# Shaping a nanobody against a phage head-tail connector

Our target is a gp6-like head-tail connector protein from Bacilli, of the kind that helps join a phage's head to its tail. The site we are looking at is a mostly helical surface, where charged and small polar side chains lie alongside exposed leucines.

Here is the target sequence: MEQELLIEFKNRMHISHSAEDANLLMIIKASVDDIKHKCSLATLEDNNRAIELVLERSRYVYNDSVEFFDENFRSQLTSVGLESVLGGFADETKV

And here is our starting nanobody: QVQLQESGGGLVQPGGSLRLSCAASGFTFSYNQMSWVRQAPGEGREWVSDIDYETGRTFYADSVKGRFTIARDNVKNTLYLLMDSLKSDDTAVYYCARIELSPDTGRITEVHWGQGTQVTVSS

Folding the sequences together gives this model.
């Protein structure tokens, strides 16, 4: 998972060298943890929207802009988190 | 007491249109993330659309993009979903949701639901 994310991240950022791979992997691991926490996810597998959020957060960290990520992606974080919560709360529809 | 009441559902032919409303009370509507979610027969709940409470930016699931429009009226405390070009796959109970977020982490801490309104697209 995380190594595959590193490859995809480098492709999107147009990074062709490996000199930063250890640092990029640390950024990605932090983003994975953050998105799983905010969206109440046990895993990112088969969740393409959560994976996009990991890559977007990692881009914000890489560009020294992570303090703006939550605000700029509030709705996407909310919708991914809501779908995860719905998987656990499908029976909580009663008034 | 938080209350959400959906209305505007019904039976419509394919290609038709409906406007759903969600009347909200018991909280400060203008400061809250609001979403539409639907549940088709025999399925789990599926997110449909969000509107950002601060910026007004709108977001849609791929399955409805270009056909549905979310709107909110902060004076009337009402959330809307305008549905055009309806297809049989849109048949579902549609729920309005208030999403509480932690101010510290942005994590969902609570979701308040309406009763839902049935939308049936059938010839």
């Amino acid at each position: 998972m995380e190594q595959e994310l590193l490859i995809e991240f480098k492709n999107r950022m147009h990074i062709s060298h490996s000199a930063e791979d250890a640092n990029l992997l640390m950024i990605i691991k932090a983003s994975v943890d953050d998105i799983k926490h905010k969206c109440s996810l046990a895993t990112l597998e088969d969740n393409n929207r959560a994976i996009e959020l990991v890559l977007e957060r990692s881009r914000y960290v890489y560009n020294d802009s992570v303090e703006f990520f939550d605000e700029n992606f509030r709705s996407q974080l909310t919708s991914v988190g809501l779908e995860s919560v719905l998987g656990g709360f499908a029976d909580e529809t009663k008034v | 007491q938080v209350q959400l009441q959906e209305s505007g559902g019904g039976l419509v032919q394919p290609g038709g249109s409906l406007r759903l409303s969600c009347a909200a009370s018991g909280f400060t509507f203008s400061y809250n993330q609001m979403s539409w979610v639907r549940q088709a027969p025999g399925e789990g709940r599926e997110w449909v659309s969000d509107i950002d409470y601060e910026t007004g930016r709108t977001f849609y699931a791929d399955s409805v993009k270009g056909r549905f429009t979310i709107a909110r009226d902060n004076v009337k405390n009402t959330l809307y979903l305008l549905m055009d070009s309806l297809k049989s796959d849109d048949t579902a109970v549609y729920y309005c949701a208030r999403i509480e977020l932690s101010p510290d982490t942005g994590r969902i801490t609570e979701v308040h639901w309406g009763q839902g309104t049935q939308v049936t697209v059938s010839s």

Every structure and binding effect we discuss is computed, and however plausible, none has been measured. Residues are numbered sequentially along each chain, without an antibody numbering scheme.

At the start, the nanobody's first two binding loops, CDR1 and CDR2, gather around target Arg74 and Ser75. CDR3 reaches from target His37 and Lys38 across to Thr78 and Leu82, while the framework covers target Leu86. Each round makes substitutions in the best design so far, which we call the parent.

## Round 1: Asp50Gln, Ile51Leu and Asp52Gly

According to the prediction, Asp50Gln, Ile51Leu and Asp52Gly in CDR2 make the binder worse at holding the target. In the parent, Asp52 forms a salt bridge with target Arg74, while the other two only graze the surface around target Ser75. Glycine leaves no side chain to meet that surface, which may matter. The variant has no reliable pose, however, so we cannot read its new contacts, and we keep the parent.

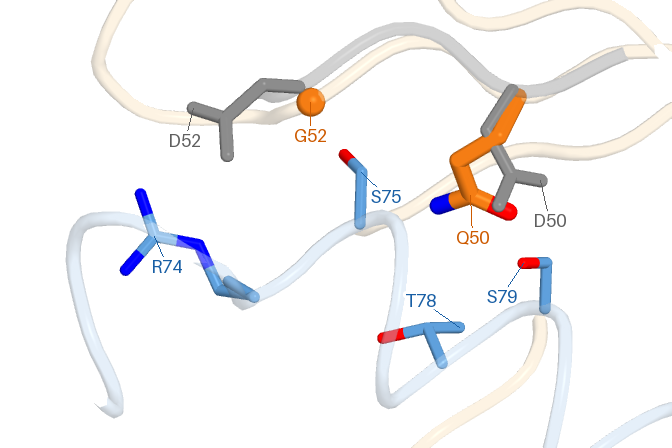
Asp50Gln and Asp52Gly are overlaid on the parent's pose, with old side chains gray, new ones orange, and target Arg74, Ser75, Thr78 and Ser79 blue. The close-ups each come from a single predicted structure, whose polar contacts are dashed; the discussion ignores those that don't recur across predictions.

## Round 2: Arg57Lys and Ile108Arg

Here we model Arg57Lys with Ile108Arg, and the pair appears to impair binding. Arg57 in CDR2 hardly reaches the target, but Ile108 in CDR3 rests against target Gly81 and Leu82. The new arrangement is uncertain, though a charged arginine would plausibly be a poor match for that nonpolar patch.

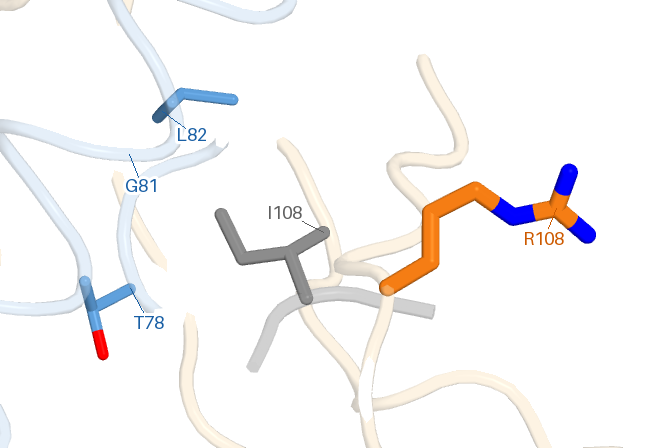
Ile108Arg is overlaid on the parent's pose beside target Thr78, Gly81 and Leu82.

## Round 3: Gln33Ser, Asp52Trp and Leu101Pro

With Gln33Ser, Asp52Trp and Leu101Pro in place, the target is predicted to be engaged less well than by the parent. The original residues, one from each loop, all meet target Arg74, and Gln33 also hydrogen-bonds to target Ser75. Serine's shorter reach, tryptophan's bulk or proline's backbone constraint could each be responsible, and we have no dependable structure to decide among them.

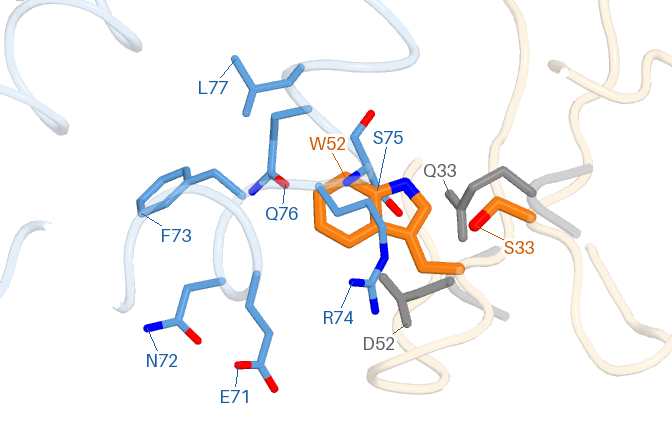
Asp52Trp and Gln33Ser are superimposed on the parent's pose along target residues Glu71 to Leu77.

## Round 4: Asp52Tyr, Tyr53Arg and Ile99Gln

The prediction is that Asp52Tyr, Tyr53Arg and Ile99Gln leave the binder far worse at holding the target. In CDR2 we remove a negative charge and add a positive one, both where the parent meets target Arg74. In CDR3, a polar amide replaces the isoleucine lying against target Thr78 and Leu82. Repulsion and poorer packing are reasonable guesses, with the variant's placement unresolved.

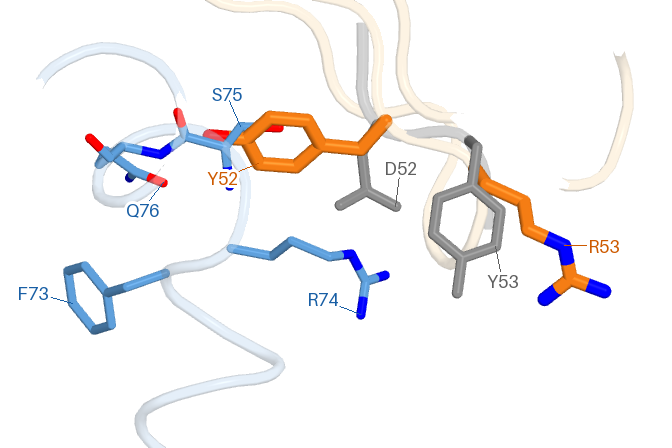
Asp52Tyr and Tyr53Arg are laid over the parent's pose near target Arg74 and Ser75.

## Round 5: Asp52Gln and Val111Met

Modeled together, Asp52Gln and Val111Met appear to impair binding severely. Glutamine is longer than the aspartate that pairs with target Arg74, and it is uncharged. Methionine puts a long, flexible chain where a compact CDR3 valine touches target Leu82. Extra length may be awkward at either spot, but no trustworthy pose shows us which.

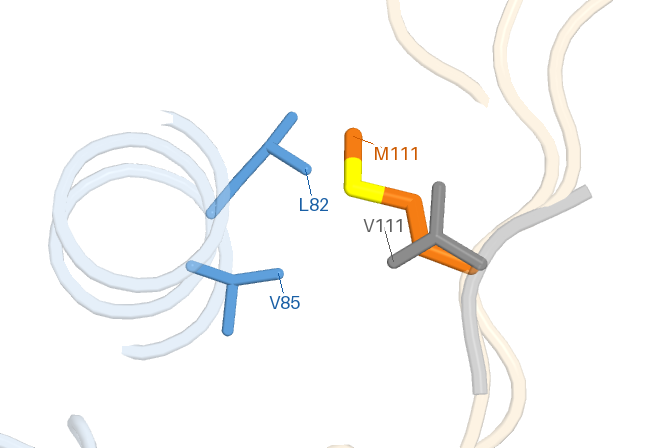
Val111Met is overlaid on the parent's pose next to target Leu82 and Val85.

## Round 6: Phe59Met and Leu101Ile

With Phe59Met and Leu101Ile, the nanobody is expected to engage the target less well than the parent does. Phe59 in CDR2 lays its ring against target Ser75 and Gln76, and Leu101 leans on target Arg74. Both replacements remain hydrophobic, which suggests that shape matters, perhaps the flat face of that ring. Their own contacts remain undetermined.

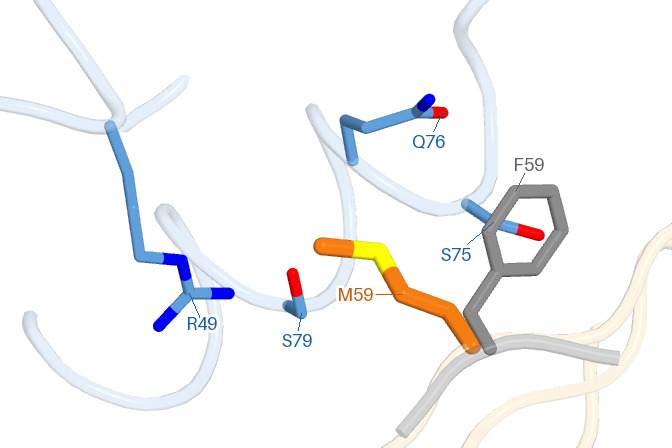
Phe59Met is shown with target Arg49, Ser75, Gln76 and Ser79.

## Round 7: Tyr53Arg, Leu101Gly and Arg107Phe

According to the prediction, Tyr53Arg, Leu101Gly and Arg107Phe weaken the binder's hold. The first two positions touch target Arg74 in the parent. Arg107 in CDR3 hydrogen-bonds to target His37 and Ser40 and lies against target Lys38. We cannot place this variant with confidence, but a phenylalanine side chain cannot make those bonds, so their loss may contribute.

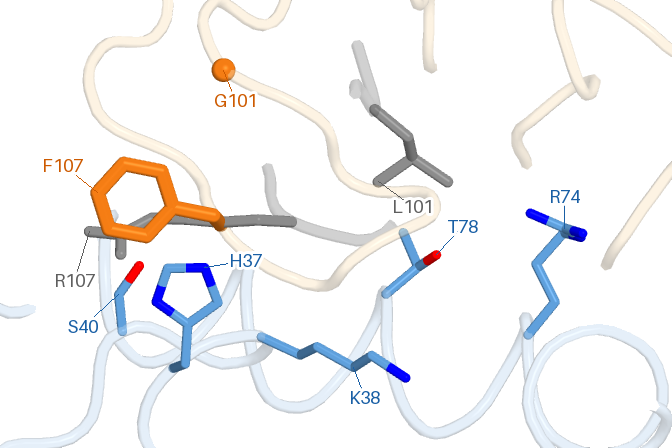
Arg107Phe and Leu101Gly appear with target His37, Lys38, Ser40, Arg74 and Thr78.

## Round 8: Asp52Tyr, Phe59Tyr and Thr105Ser

What we model now is Asp52Tyr, Phe59Tyr and Thr105Ser, and binding appears to suffer. Thr105 in CDR3 only brushes target His37, Lys38 and Asp70. The two tyrosines add bulk where CDR2 already meets target Arg74, Ser75 and Gln76. Crowding there is one possible reading, though we lack a convincing pose to check it.

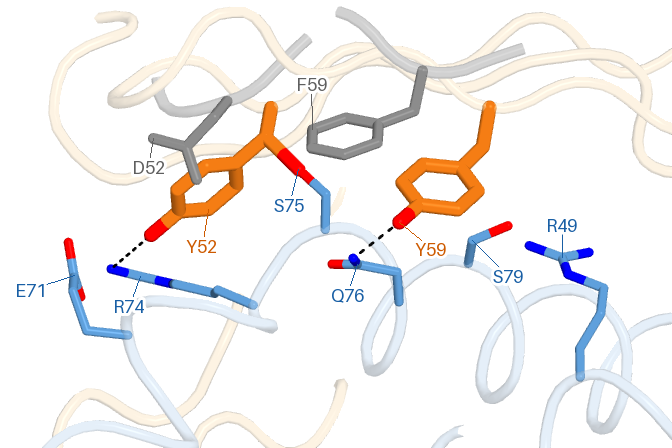
Asp52Tyr and Phe59Tyr are drawn near target Arg74, Ser75, Gln76 and Ser79.

## Round 9: Asp50Arg and Asp52Gly

With Asp50Arg and Asp52Gly in place, predicted engagement is far poorer than the parent's. Glycine again removes the side chain that pairs with target Arg74. Binder position 50, which skims target Ser75, Thr78 and Ser79, now has to house a long, positive side chain. The drop is larger than in round 1, which casts suspicion on the arginine, although its contacts are unknown.

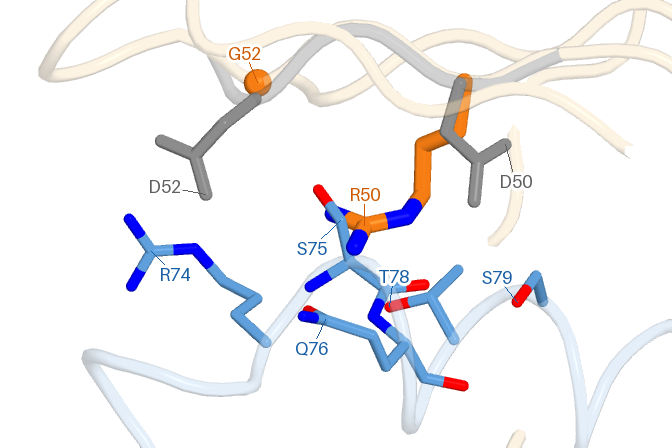
Asp50Arg and Asp52Gly are superimposed on the parent's pose by target Arg74, Ser75, Thr78 and Ser79.

## Round 10: Asp52Asn, Tyr53His and Arg107Gln

The prediction has Asp52Asn, Tyr53His and Arg107Gln making the binder worse at holding the target. The CDR2 pair alters two partners of target Arg74. Glutamine can form hydrogen bonds, but it is shorter than arginine and may not reach target His37 and Ser40. Without a settled pose, this round alone cannot separate those effects.

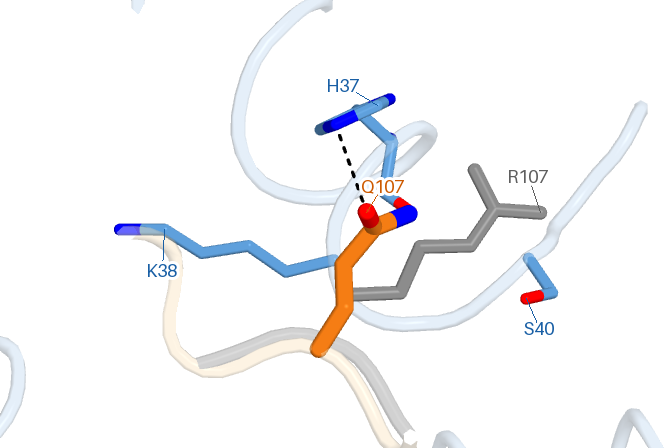
Arg107Gln is shown beside target His37, Lys38 and Ser40.

## Round 11: Asp52Glu and Tyr53Phe

In this case we model Asp52Glu and Tyr53Phe, and they appear to impair binding. Both are conservative substitutions next to target Arg74: one lengthens the acid by a carbon, and the other removes a hydroxyl. The resulting geometry is unclear, but keeping a negative charge and an aromatic ring here seems insufficient. Our parent is still the starting nanobody.

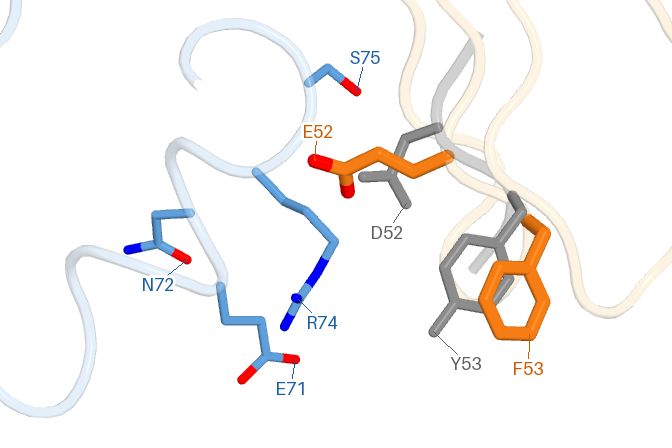
Asp52Glu and Tyr53Phe appear with target Glu71, Asn72, Arg74 and Ser75.

## Round 12: Arg57Gln, Leu101Val and Gly106Leu

With Arg57Gln, Leu101Val and Gly106Leu in place, the target is predicted to be engaged better than by the parent. Gly106 in CDR3 has no lasting contact, whereas leucine settles against target Lys38 and Asp70. Val101 gives up target Arg74 and just reaches Thr78, and binder position 57 stays peripheral.

Elsewhere, binder Gln33 shifts its packing from target Arg74 to Ser75 and Thr78. Binder Arg107 loses one hydrogen bond to target His37, and Val111 eases away from target Leu82. The new leucine contact is an appealing explanation for the gain, since even charged side chains offer carbon to pack against, but it is not tested alone. All three substitutions go forward.

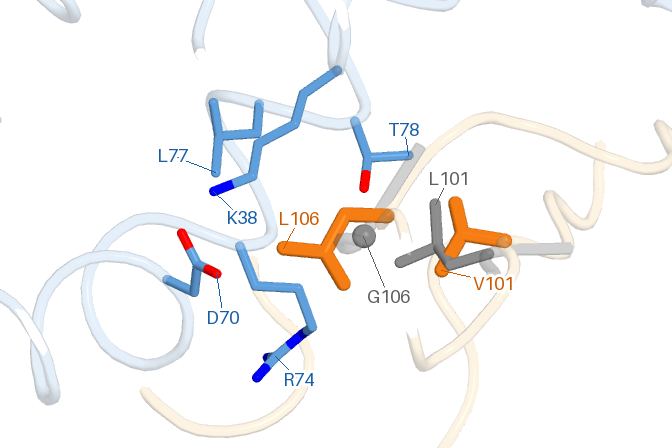
Gly106Leu and Leu101Val are drawn with target Lys38, Asp70, Arg74 and Thr78.

## Round 13: Ser35Arg and Val111Leu

According to the prediction, Ser35Arg and Val111Leu make the binder much worse at holding the target. Ser35 in CDR1 and Val111 in CDR3 both lie at the fringe of target Leu82. No reliable pose emerges, but a large, charged arginine may be hard to accommodate beside that leucine. The substitution at 111 could contribute too.

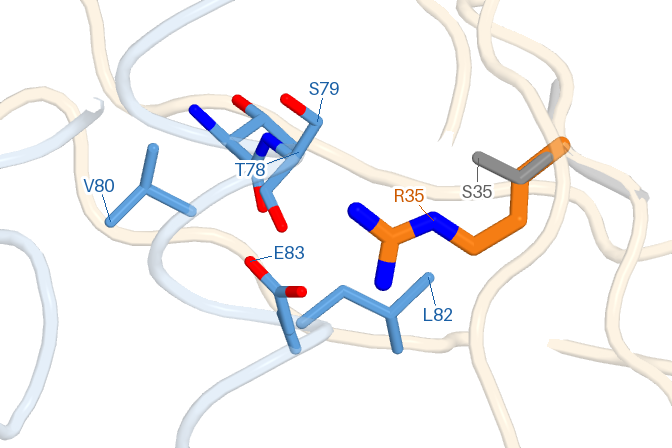
Ser35Arg is laid over the parent's pose near target Thr78, Ser79, Leu82 and Glu83.

## Round 14: Asp50Tyr and Leu106Glu

When Asp50Tyr and Leu106Glu are modeled, binding appears greatly impaired. In this parent, Asp50 hydrogen-bonds to target Ser79, and a tyrosine ring may not fit there. Glutamate replaces the leucine resting on target Lys38 and Asp70, and while it might attract the lysine, it could also repel the aspartate. Both ideas rest on the parent's contacts, since the variant's are uncertain.

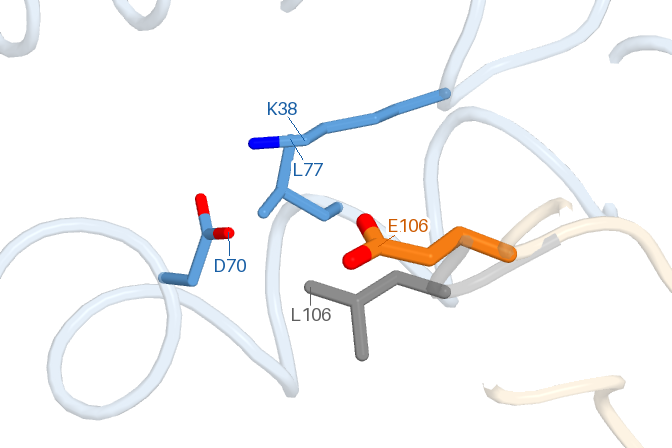
Leu106Glu is shown with target Lys38, Asp70 and Leu77.

## Round 15: Asp52Thr and Val111Asp

Carrying Asp52Thr and Val111Asp, the nanobody is expected to engage the target far less well than the parent. Asp52 here touches and hydrogen-bonds to target Ser75, besides pairing with target Arg74. Branched threonine may not reproduce that fit, and aspartate at 111 would bring a charge near target Leu82. We have no firm pose to divide the blame.

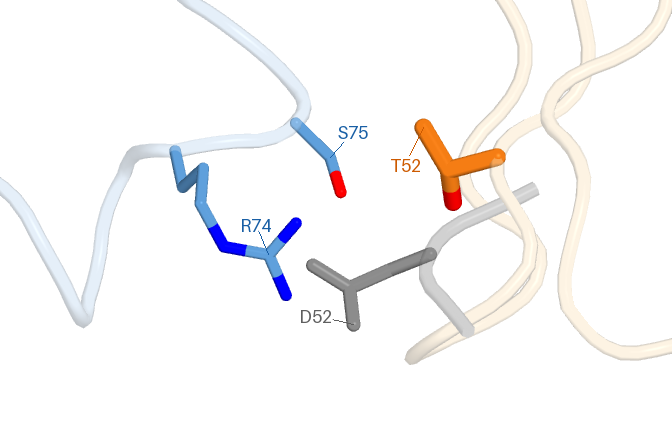
Asp52Thr appears beside target Arg74 and Ser75.

## Round 16: Asp52Asn and Tyr53His

The prediction is that Asp52Asn and Tyr53His make the binder better at holding the target. Asn52 loses the salt bridge to target Arg74 but keeps its hydrogen bond and packing with target Ser75. His53 leaves that arginine too, and finds no steady partner. Meanwhile, binder Gln33 now bonds to the backbone of target Ser75, Phe59 takes over from Trp47 against target Ser79, and Val101 closes onto target Thr78.

So the Arg74 contacts seem dispensable in this parent, and the gain may come from the neighboring adjustments. Round 10 includes the same pair, but with Arg107Gln and an earlier parent, and either difference could explain the contrast. We carry both substitutions forward.

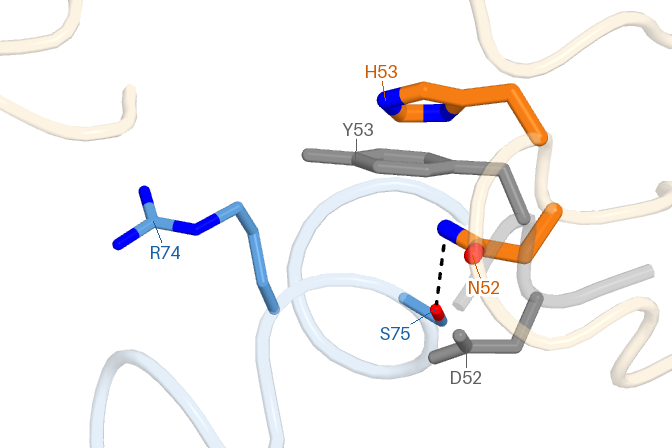
Asp52Asn and Tyr53His are drawn with target Arg74 and Ser75.

## Round 17: Asn52Asp and Val111Ile

Here we model Asn52Asp with Val111Ile, and the pair appears to enhance binding. The restored aspartate holds target Ser75 just as asparagine does, without recovering the salt bridge. Ile111 only skims target Leu82 and Val85, where valine brushes Leu82, Thr93 and Lys94. These direct contacts explain little, but binder Trp47 gains packing against target Leu82, and Ile108 against target Thr78, suggesting a snugger fit overall. This becomes the parent.

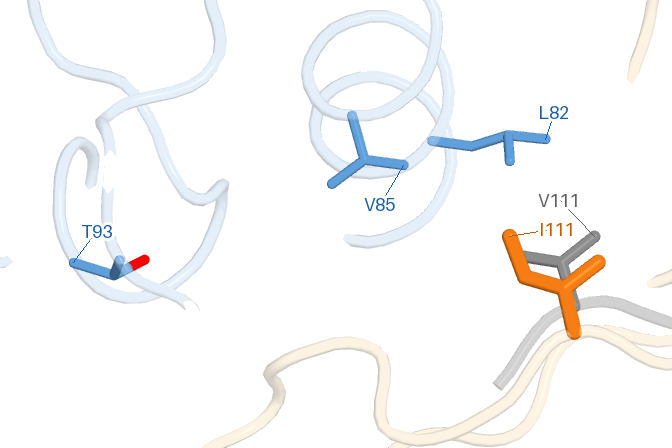
Val111Ile is shown near target Leu82, Val85 and Thr93.

## Round 18: Asp50Ser and Phe59His

With Asp50Ser and Phe59His in place, the target is predicted to be engaged less well than by the parent. Ser50 loses the hydrogen bond to target Ser79. His59 keeps the ring's packing and adds hydrogen bonds to target Ser75 and the backbone of Gln76, while binder Asp52 and Glu54 regain salt bridges to target Arg74. Yet binder Gln33 and Asp52 both lose their bonds to target Ser75. We may infer that the parent's network around the two serines is worth more than these additions.

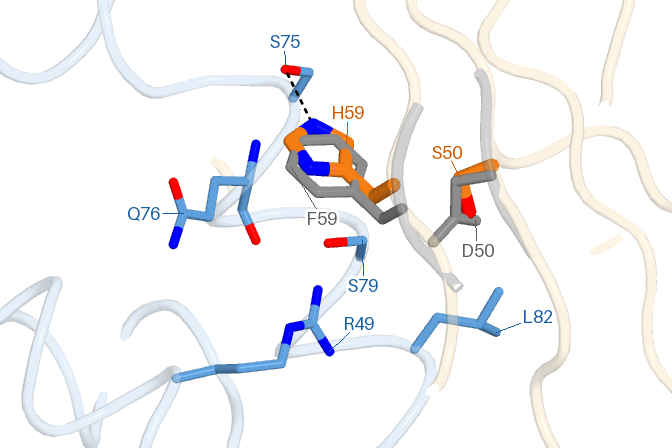
Phe59His and Asp50Ser appear with target Ser75, Gln76, Ser79 and Leu82.

## Round 19: Gln33Asn and Phe59Thr

According to the prediction, Gln33Asn and Phe59Thr make the binder far worse at holding the target. In the parent, Gln33 reaches the backbone of target Ser75 and touches Thr78, while Phe59 covers target Ser75, Gln76 and Ser79. Both replacements are smaller and may fall short of the helix, though their placement is unresolved. We keep the parent.

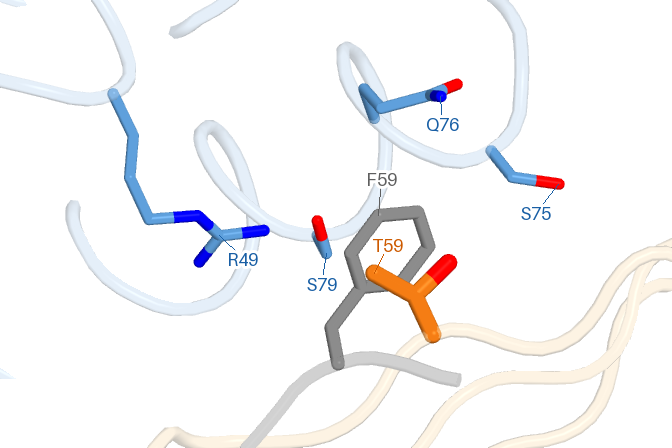
Phe59Thr is drawn with target Arg49, Ser75, Gln76 and Ser79.

## Tyr53His, Arg57Gln, Leu101Val, Gly106Leu and Val111Ile together

The best design overall comes from round 17 and carries these five substitutions, with position 52 back at aspartate. It is predicted to bind far better than the starting nanobody, and its interface is modeled with confidence.

Its sequence is: QVQLQESGGGLVQPGGSLRLSCAASGFTFSYNQMSWVRQAPGEGREWVSDIDHETGQTFYADSVKGRFTIARDNVKNTLYLLMDSLKSDDTAVYYCARIEVSPDTLRITEIHWGQGTQVTVSS

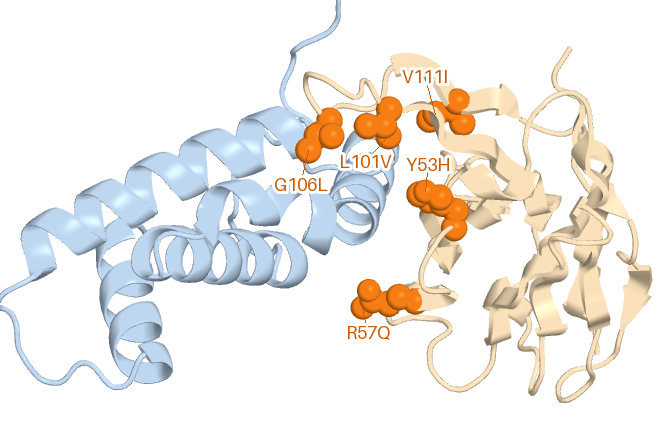
The whole complex shows the target in pale blue and the binder in pale orange, with side chains that differ from the start as orange spheres.

## What this target wants from a binder

The predictions favor hydrophobic cover along target Thr78, Gly81, Leu82 and Leu86. That comes from binder Ile99, Val101 and Ile108 in CDR3 and from Val37, Trp47 and Trp113 in the framework, with Ile111 at the edge.

Around target Ser75 and Ser79, they favor polar side chains of suitable reach: binder Gln33, Asp50, and aspartate or asparagine at 52, with the ring of Phe59 alongside. Salt bridges to target Arg74 appear optional. Toward target His37, Lys38, Ser40 and Asp70, they favor leucine at binder position 106 for packing and arginine at 107 for hydrogen bonds.

Because the substitutions always come in groups, the cautions are inferences. The predictions argue against new charges beside target Leu82, bulky side chains at binder positions 50 and 52, an acid at 106, and shorter side chains at 33, 59 and 107. Above all, they favor a close fit along the target's helix over extra polar contacts that disturb it.